# Shaping a nanobody against the chaperone IbpA

The target is the HSP20-family chaperone IbpA from an unclassified Brevibacterium: MKETTRDSDVSRLQDLIDHSHLKSIDYYEVSARRFESESPAGESGNVSIDLAVRSDESEFGIRLTGTADFPQGQATVSVAGEYEAEDGFVVHERTVRHFANEVGVMTVLPYLREGVATITAKVFGSPVHLPIIPRGEITIDLEDPDSRESD

The starting nanobody is: DVQLVESGGGLVQPGGSLRLSCAASGRTFSDLSMGWFRQAPGKEREFVVAINRKGRTEDAVSLEGRFTISRDNAKNTVYLQINSLRPEDTAVYYCASDTRGGRFMSLTHSGYDYWGQGTLVTVSS

Modelled complex:
């Protein structure tokens, strides 16, 4: 008897969690520029976060890229959790996306948050703190109020 | 710079199928990672499917595998095949590209550099 699609997805996610391990945290970009401008104090900026995934045979990765665009400067931090599955375990591509939502984003987000705060503290002269991101929401496109299309 | 032009939208009946096309120009197409997004009225733009330069794909789990992306490098075109159309699939469908390449496929619109103008798909009862 086959499980329902939803039950099979949960089972596959748990199997992937049980049969894989975090191999490394890899930074793909850490960059920032300070603008020479007379920016008003308290002027707002934009923070955007991108989620990307990869899956290749027994390896998979979850990458977060944060971009801070403020009157005083621009910063980008891109960091990934790289995972390896046990020998002989089959990594299903759709399961990697589910893994990102439940495990991968939570694992990588602290590194992104620290990276953005640290580089902006140095280059902007004050840290930019990423907002609180509820569990499971990072896979939805994140918009700040200034980049939102008209409703 | 990359220019993207979607086509193939229109009015369809529930349960039907539709194939959208996206023609790309301005850069070597085989170096591009491509994606499809959609935006229903009053809703935020959402991820549908993506394909990287090596032909690997990712799709939105909530769409239950009804959406398939493919690419034809000889024609500089990506396709979106939509099956078992439902009224909730009514939206403007956007083609997008990421020029940085690599094996990662972005699942968010902020990961894509270039966008088409969109093509409307309407599914009526």
């Amino acid at each position: 008897m086959k499980e329902t699609t939803r039950d099979s997805d949960v089972s596959r996610l748990q199997d992937l969690i049980d049969h894989s391990h975090l191999k490394s945290i890899d930074y793909y970009e850490v960059s920032a520029r300070r603008f020479e401008s007379e920016s008003p104090a308290g002027e707002s900026g934009n923070v955007s976060i991108d989620l990307a995934v990869r899956s290749d045979e027994s390896e998979f990765g979850i990458r977060l890229t944060g971009t801070a665009d403020f009157p005083q400067g621009q910063a980008t931090v891109s960091v990934a959790g790289e995972y390896e599955a046990e020998d002989g375990f089959v990594v299903h591509e759709r399961t990697v996306r589910h893994f990102a939502n439940e495990v991968g984003v939570m694992t990588v987000l602290p590194y992104l948050r620290e990276g953005v705060a640290t580089i902006t503290a140095k280059v902007f002269g004050s840290p930019v703190h990423l907002p609180i991101i509820p569990r499971g929401e990072i896979t939805i496109d994140l918009e700040d109020p200034d980049s939102r299309e008209s409703d | 710079d990359v220019q993207l032009v979607e086509s193939g939208g229109g009015l369809v009946q529930p349960g039907g199928s539709l194939r959208l096309s996206c023609a790309a120009s301005g850069r070597t197409f085989s170096d591009l990672s491509m994606g499809w997004f959609r935006q229903a009225p009053g809703k935020e733009r959402e991820f549908v499917v993506a394909i990287n330069r090596k032909g690997r794909t990712e799709d939105a789990v909530s769409l239950e595998g009804r959406f398939t992306i493919s690419r034809d490098n000889a024609k500089n075109t990506v396709y979106l095949q939509i099956n078992s159309l439902r009224p909730e699939d009514t939206a403007v469908y956007y083609c997008a590209s990421d020029t940085r390449g690599g094996r990662f496929m972005s699942l968010t619109h902020s990961g894509y550099d270039y966008w088409g103008q969109g093509t409307l798909v309407t599914v009526s009862s």

The site centres on the target strand from Ser48 to Asp56, with neighbouring strands and a helix bearing Glu93, Arg94 and Arg97. The binder's CDR3 loop pairs with that strand, while CDR2 meets the helix. Numbering is sequential along each chain, without an antibody scheme.

All structures and binding effects here are predictions; nothing has been measured. Each step makes one or more swaps in the current lead, the best binder so far.

## 1. Arg56 and Thr108

What happens when p.Arg56Leu in CDR2 joins p.Thr108Gly in CDR3? The modelled interface deteriorates sharply. Leu56 rests against target Asp56, giving up arginine's salt bridge to target Glu93. Gly108 loses threonine's hydrogen bonds to target Asp50 and the Leu51 backbone, and the binder shifts. Either loss could be responsible, and both swaps are dropped.

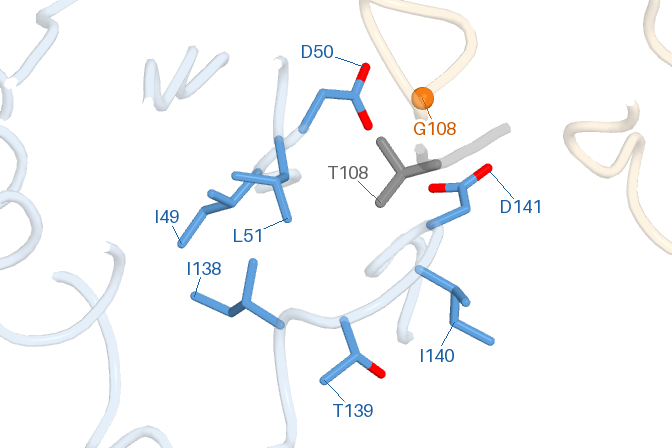
The p.Thr108Gly swap, with the old side chain gray, the new residue orange and target residues including Asp50 and Leu51 blue. The close-ups each come from a single predicted structure, whose polar contacts are dashed; the description keeps to bonds found in a majority of the models.

## 2. Phe104

Can p.Phe104Ile replace a CDR3 ring with a branched chain? The variant ranks far worse. Phe104 lies across two target strands, touching Ala52 to Arg54 and Gly61 to Arg63. With isoleucine, the binder cannot be placed reliably, perhaps because the smaller side chain covers too little of this surface.

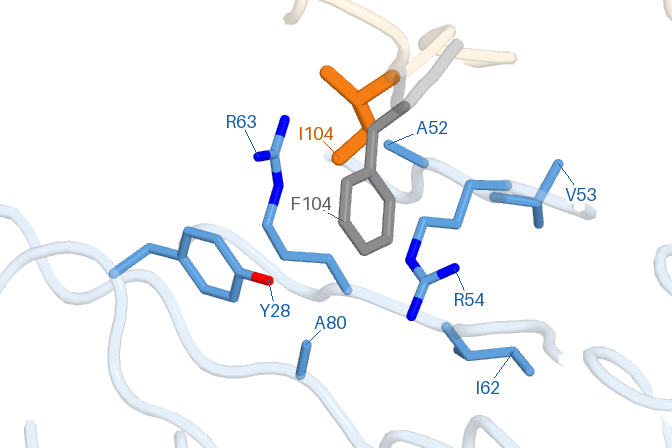
The p.Phe104Ile variant laid onto the earlier pose, near target Ala52, Val53 and Arg63.

## 3. Phe104 and Ser110

How does p.Phe104Val fare alongside p.Ser110Ala? The pair is predicted to diminish binding greatly. It removes both the ring and serine's hydrogen bond to the target Ile49 backbone, and no dependable arrangement emerges. Step 2 casts suspicion on losing the ring, although valine is not tested alone.

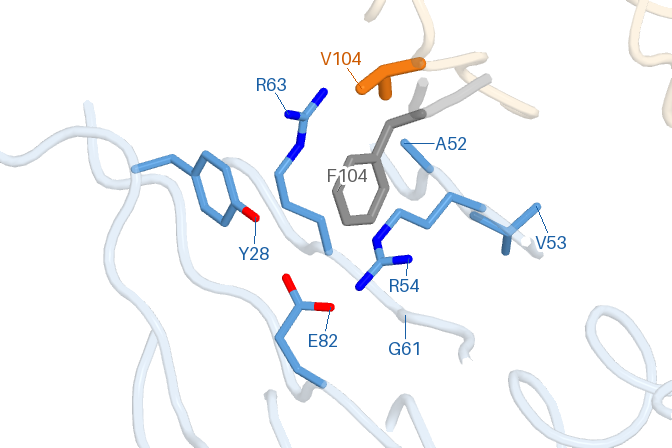
The p.Phe104Val swap overlaid on the earlier pose, beside target Ala52, Arg54 and Arg63.

## 4. Ser110

What does p.Ser110Ala do by itself? The ranking hardly moves. Alanine loses the hydrogen bond to target Ile49 and only grazes Ser48 and Asp50. That bond seems dispensable, which points to valine as the trouble in step 3. The starting design remains the current lead.

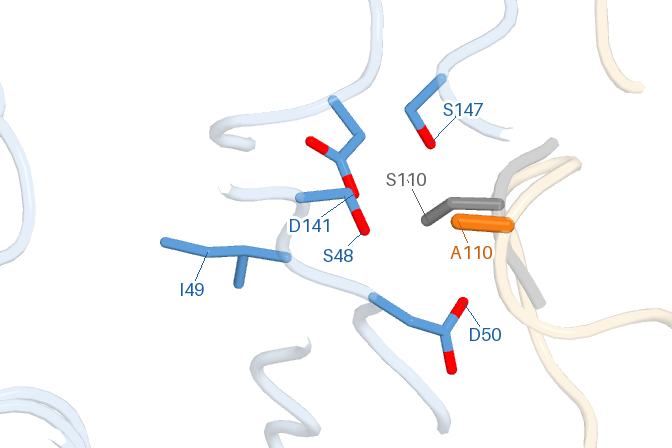
The p.Ser110Ala swap beside target Ser48, Ile49 and Asp50.

## 5. Phe104

Is there room for the larger ring of p.Phe104Trp? The modelled interface improves, making this the current lead. Tryptophan keeps phenylalanine's contacts and also reaches target Tyr28 and Ala80, while binder Arg56 gains contacts with target Ser55 and Glu93. A broad, flat side chain seems to suit this patch, consistent with the isoleucine and valine results.

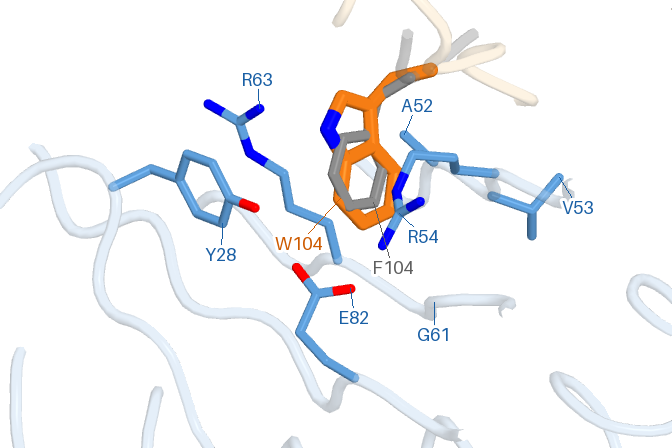
The p.Phe104Trp swap among target Tyr28, Ala52, Arg54 and Arg63.

## 6. Met105

Does p.Met105Ile, next door in CDR3, make a difference? It performs about equally in silico and is not kept. Both residues bond backbone to backbone with target Val53, which requires no particular side chain. Some CDR2 contacts disappear without evident cost, including the salt bridge from Asp59 to target Arg94.

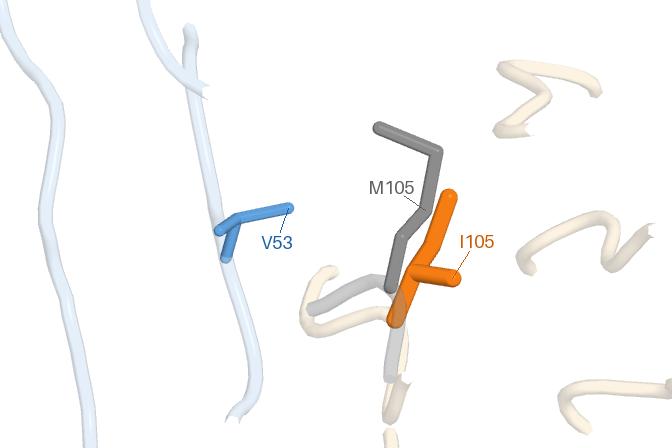
The p.Met105Ile swap beside target Val53.

## 7. Gly111

What follows when p.Gly111Asp adds an acid to CDR3? The design underperforms badly in silico. Glycine's backbone hydrogen-bonds to target Asp50, whereas the variant has no trustworthy placement. Repulsion between the acids, crowding or a strained loop could each explain this.

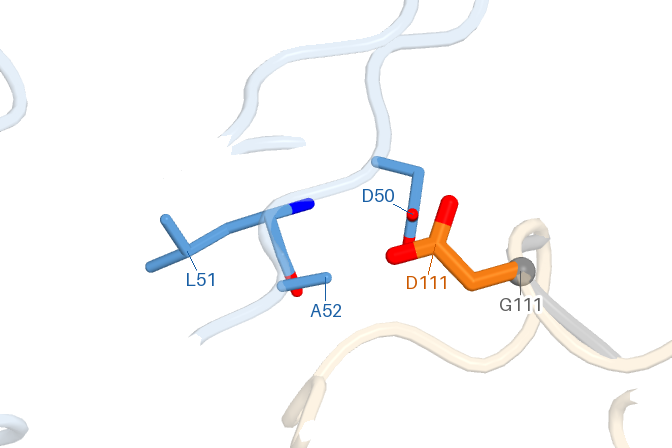
The p.Gly111Asp variant laid onto the earlier pose, near target Asp50, Leu51 and Ala52.

## 8. Leu107

How does CDR3 respond to losing a side chain through p.Leu107Gly? Predicted binding diminishes steeply. Leucine nestles against target Leu51 and pairs with its backbone. With glycine, the binder sits differently and the residue merely brushes target Ile140. Leucine probably helps hold the paired strands in register.

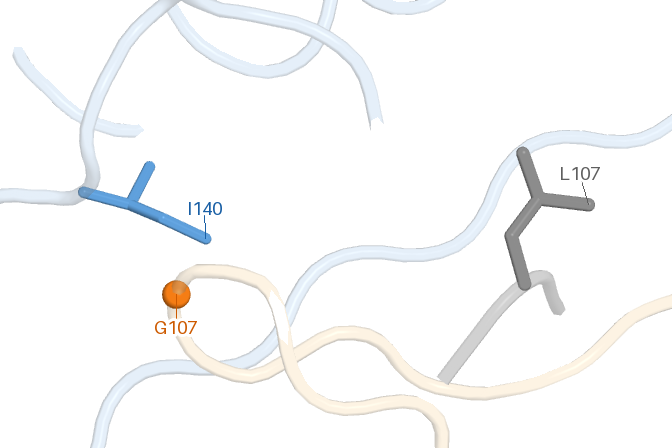
The p.Leu107Gly swap near target Ile140, with the old binder laid onto the new pose.

## 9. Leu107

What about adding bulk with p.Leu107Phe? It ranks worse, though less severely than glycine. The backbone bond to target Leu51 survives, but the ring leans on target Val53 and Ile140 instead, and binder Thr108 loses its own bond to Leu51. Shape appears to matter alongside hydrophobicity.

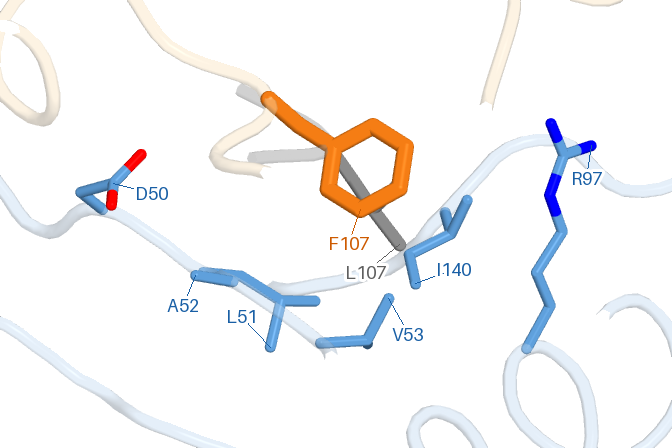
The p.Leu107Phe swap among target Leu51, Val53 and Ile140.

## 10. Asp59 and Gly111

Where does combining p.Asp59Tyr in CDR2 with p.Gly111Ser take the design? The modelled interface deteriorates greatly. Tyr59 keeps the backbone bond to target Arg97 but forfeits the salt bridge to Arg94. Ser111 presses against target Asp50 without glycine's backbone bond, and Asp50 trades a hydrogen bond with binder Ser106 for one with Ser110. Step 6 loses the same salt bridge harmlessly, so disruption around Asp50 seems likelier, though neither swap is isolated.

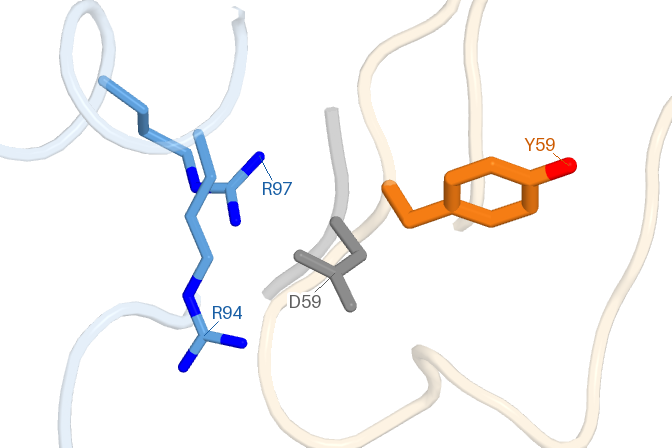
The p.Asp59Tyr swap beside target Arg94 and Arg97.

## 11. Leu107

Can a charge replace leucine through p.Leu107Asp? This ranks far worse. The binder adopts another orientation, exchanging this residue's hold on target Leu51 for contacts with Ile140 and Asp141. Aspartate bonds to the Asp141 backbone but also approaches its negative charge. The original nonpolar setting probably disfavors an acid.

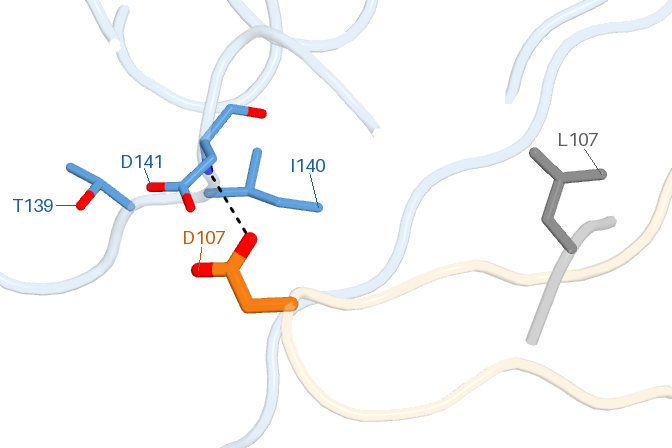
The p.Leu107Asp swap near target Ile140 and Asp141, with the old binder laid onto the new pose.

## 12. Glu58

What comes of removing a CDR2 charge with p.Glu58Gln? The swap is predicted to boost binding and joins Trp104 in the current lead. Glutamine preserves the contact with target Val53 and adds hydrogen bonds to Arg97 and the Glu93 backbone. Unlike glutamate, it can donate a hydrogen bond, which may outweigh the contacts lost elsewhere with target Ser55 and Arg94.

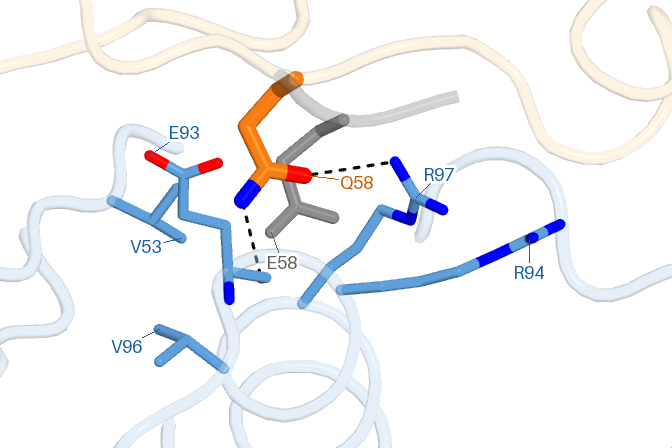
The p.Glu58Gln swap among target Val53, Glu93 and Arg97.

## 13. Met105

Does p.Met105Ile behave differently with Gln58 present? It again ranks about level, and methionine stays. The backbone bond to target Val53 persists, and a bond gained between binder Thr108 and target Leu51 brings no clear advantage.

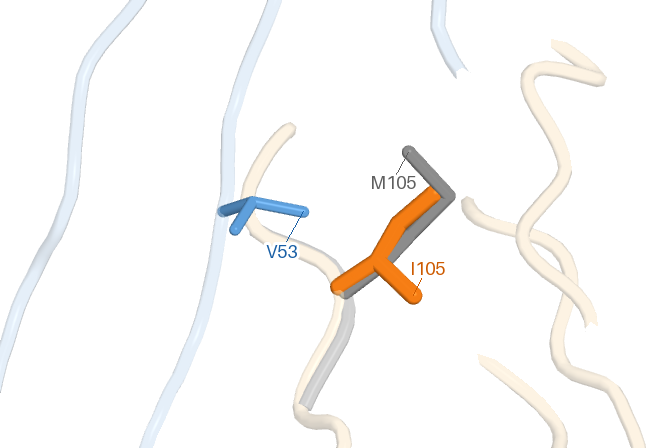
The p.Met105Ile swap next to target Val53.

## 14. Ser106

Would another CDR3 ring, from p.Ser106Phe, suit the strand? The variant underperforms in silico. Serine's hydrogen bond to target Asp50 gives way to packing against Ala52. Binder Ser110 picks up a bond to Asp50, but apparently neither gain compensates.

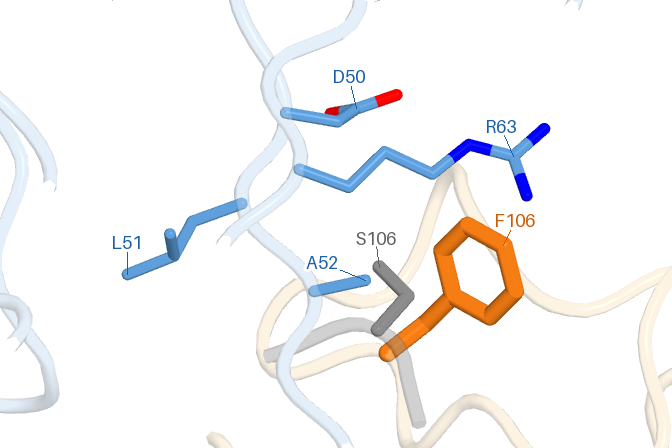
The p.Ser106Phe swap beside target Asp50, Ala52 and Arg63.

## 15. Ser110

How does p.Ser110Ala fare alongside Trp104 and Gln58? Predicted binding is essentially unchanged, so serine remains. As in step 4, the bond to the target Ile49 backbone vanishes and alanine makes only glancing contact. A visible hydrogen bond need not contribute much.

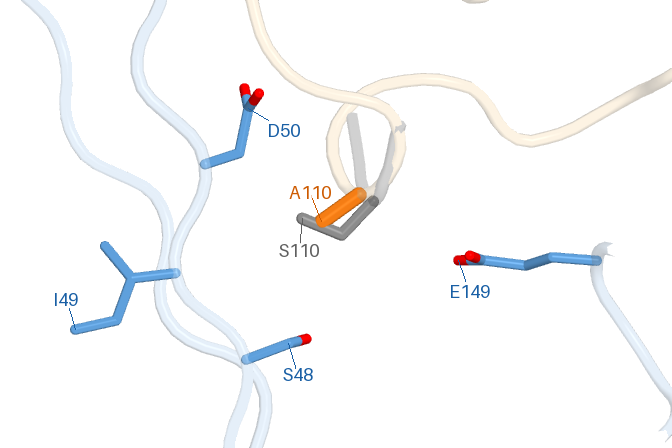
The p.Ser110Ala swap near target Ser48, Ile49 and Asp50.

## 16. Gly101 and Arg103

What if p.Gly101Arg and p.Arg103Tyr move a positive charge along CDR3? The pair outperforms the current lead in silico, and both are kept. Where glycine has no steady contact, Arg101 forms a salt bridge with target Asp50, hydrogen-bonds to Thr65 and lies against Arg63 despite their like charges. Tyr103 scarcely meets the target but removes a positive charge near its Arg54. New attraction, reduced repulsion or both may explain the gain.

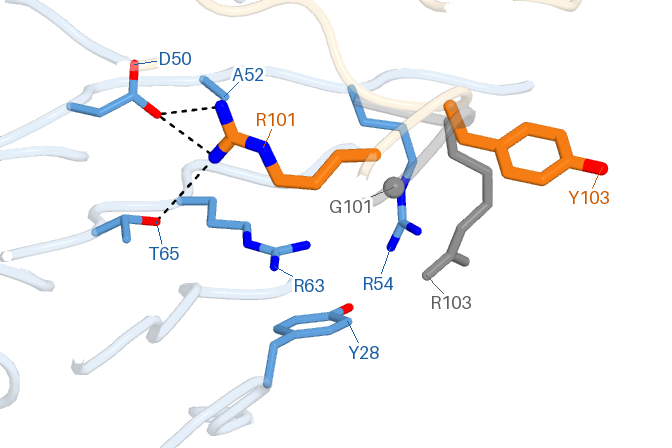
The p.Gly101Arg and p.Arg103Tyr swaps with target Asp50, Arg54, Arg63 and Thr65.

## What the predictions favor

The best design carries p.Glu58Gln, p.Gly101Arg, p.Arg103Tyr and p.Phe104Trp. It ranks far better than the start, with a confidently predicted interface.

Its sequence is: DVQLVESGGGLVQPGGSLRLSCAASGRTFSDLSMGWFRQAPGKEREFVVAINRKGRTQDAVSLEGRFTISRDNAKNTVYLQINSLRPEDTAVYYCASDTRRGYWMSLTHSGYDYWGQGTLVTVSS

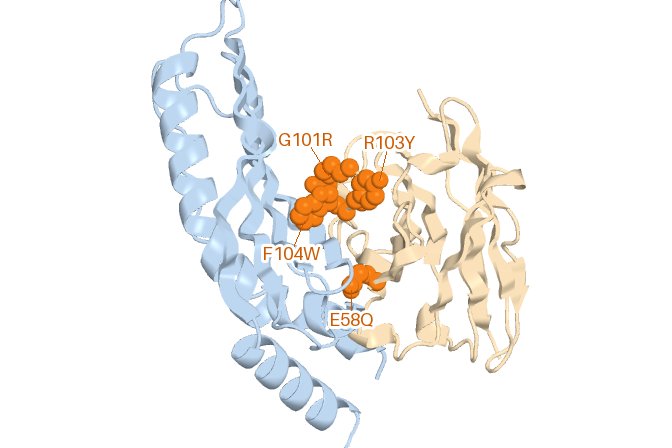
The final complex, with the target pale blue, the binder pale orange and side chains that differ from the start as orange spheres.

The predictions favor a CDR3 that pairs its backbone with target Leu51 and Val53, supported by hydrophobic anchors. Binder position 104 prefers a broad aromatic, with tryptophan the best tried, and position 107 prefers leucine. Around target Asp50, the favored arrangement keeps small hydrogen-bonding side chains at binder positions 106 and 108 and glycine at 111, although Thr108 is tested only in a pair.

Toward the target helix, a neutral amide at binder position 58 ranks above an acid. Arg101 and Tyr103 are favored together, placing positive charge near target Asp50 and away from its Arg54. Binder position 105 tolerates isoleucine, and 110 tolerates alanine.

The modelled results argue against smaller branched side chains at 104, glycine, aspartate or phenylalanine at 107, a bulky ring at 106, and an acid, or probably even serine, at 111.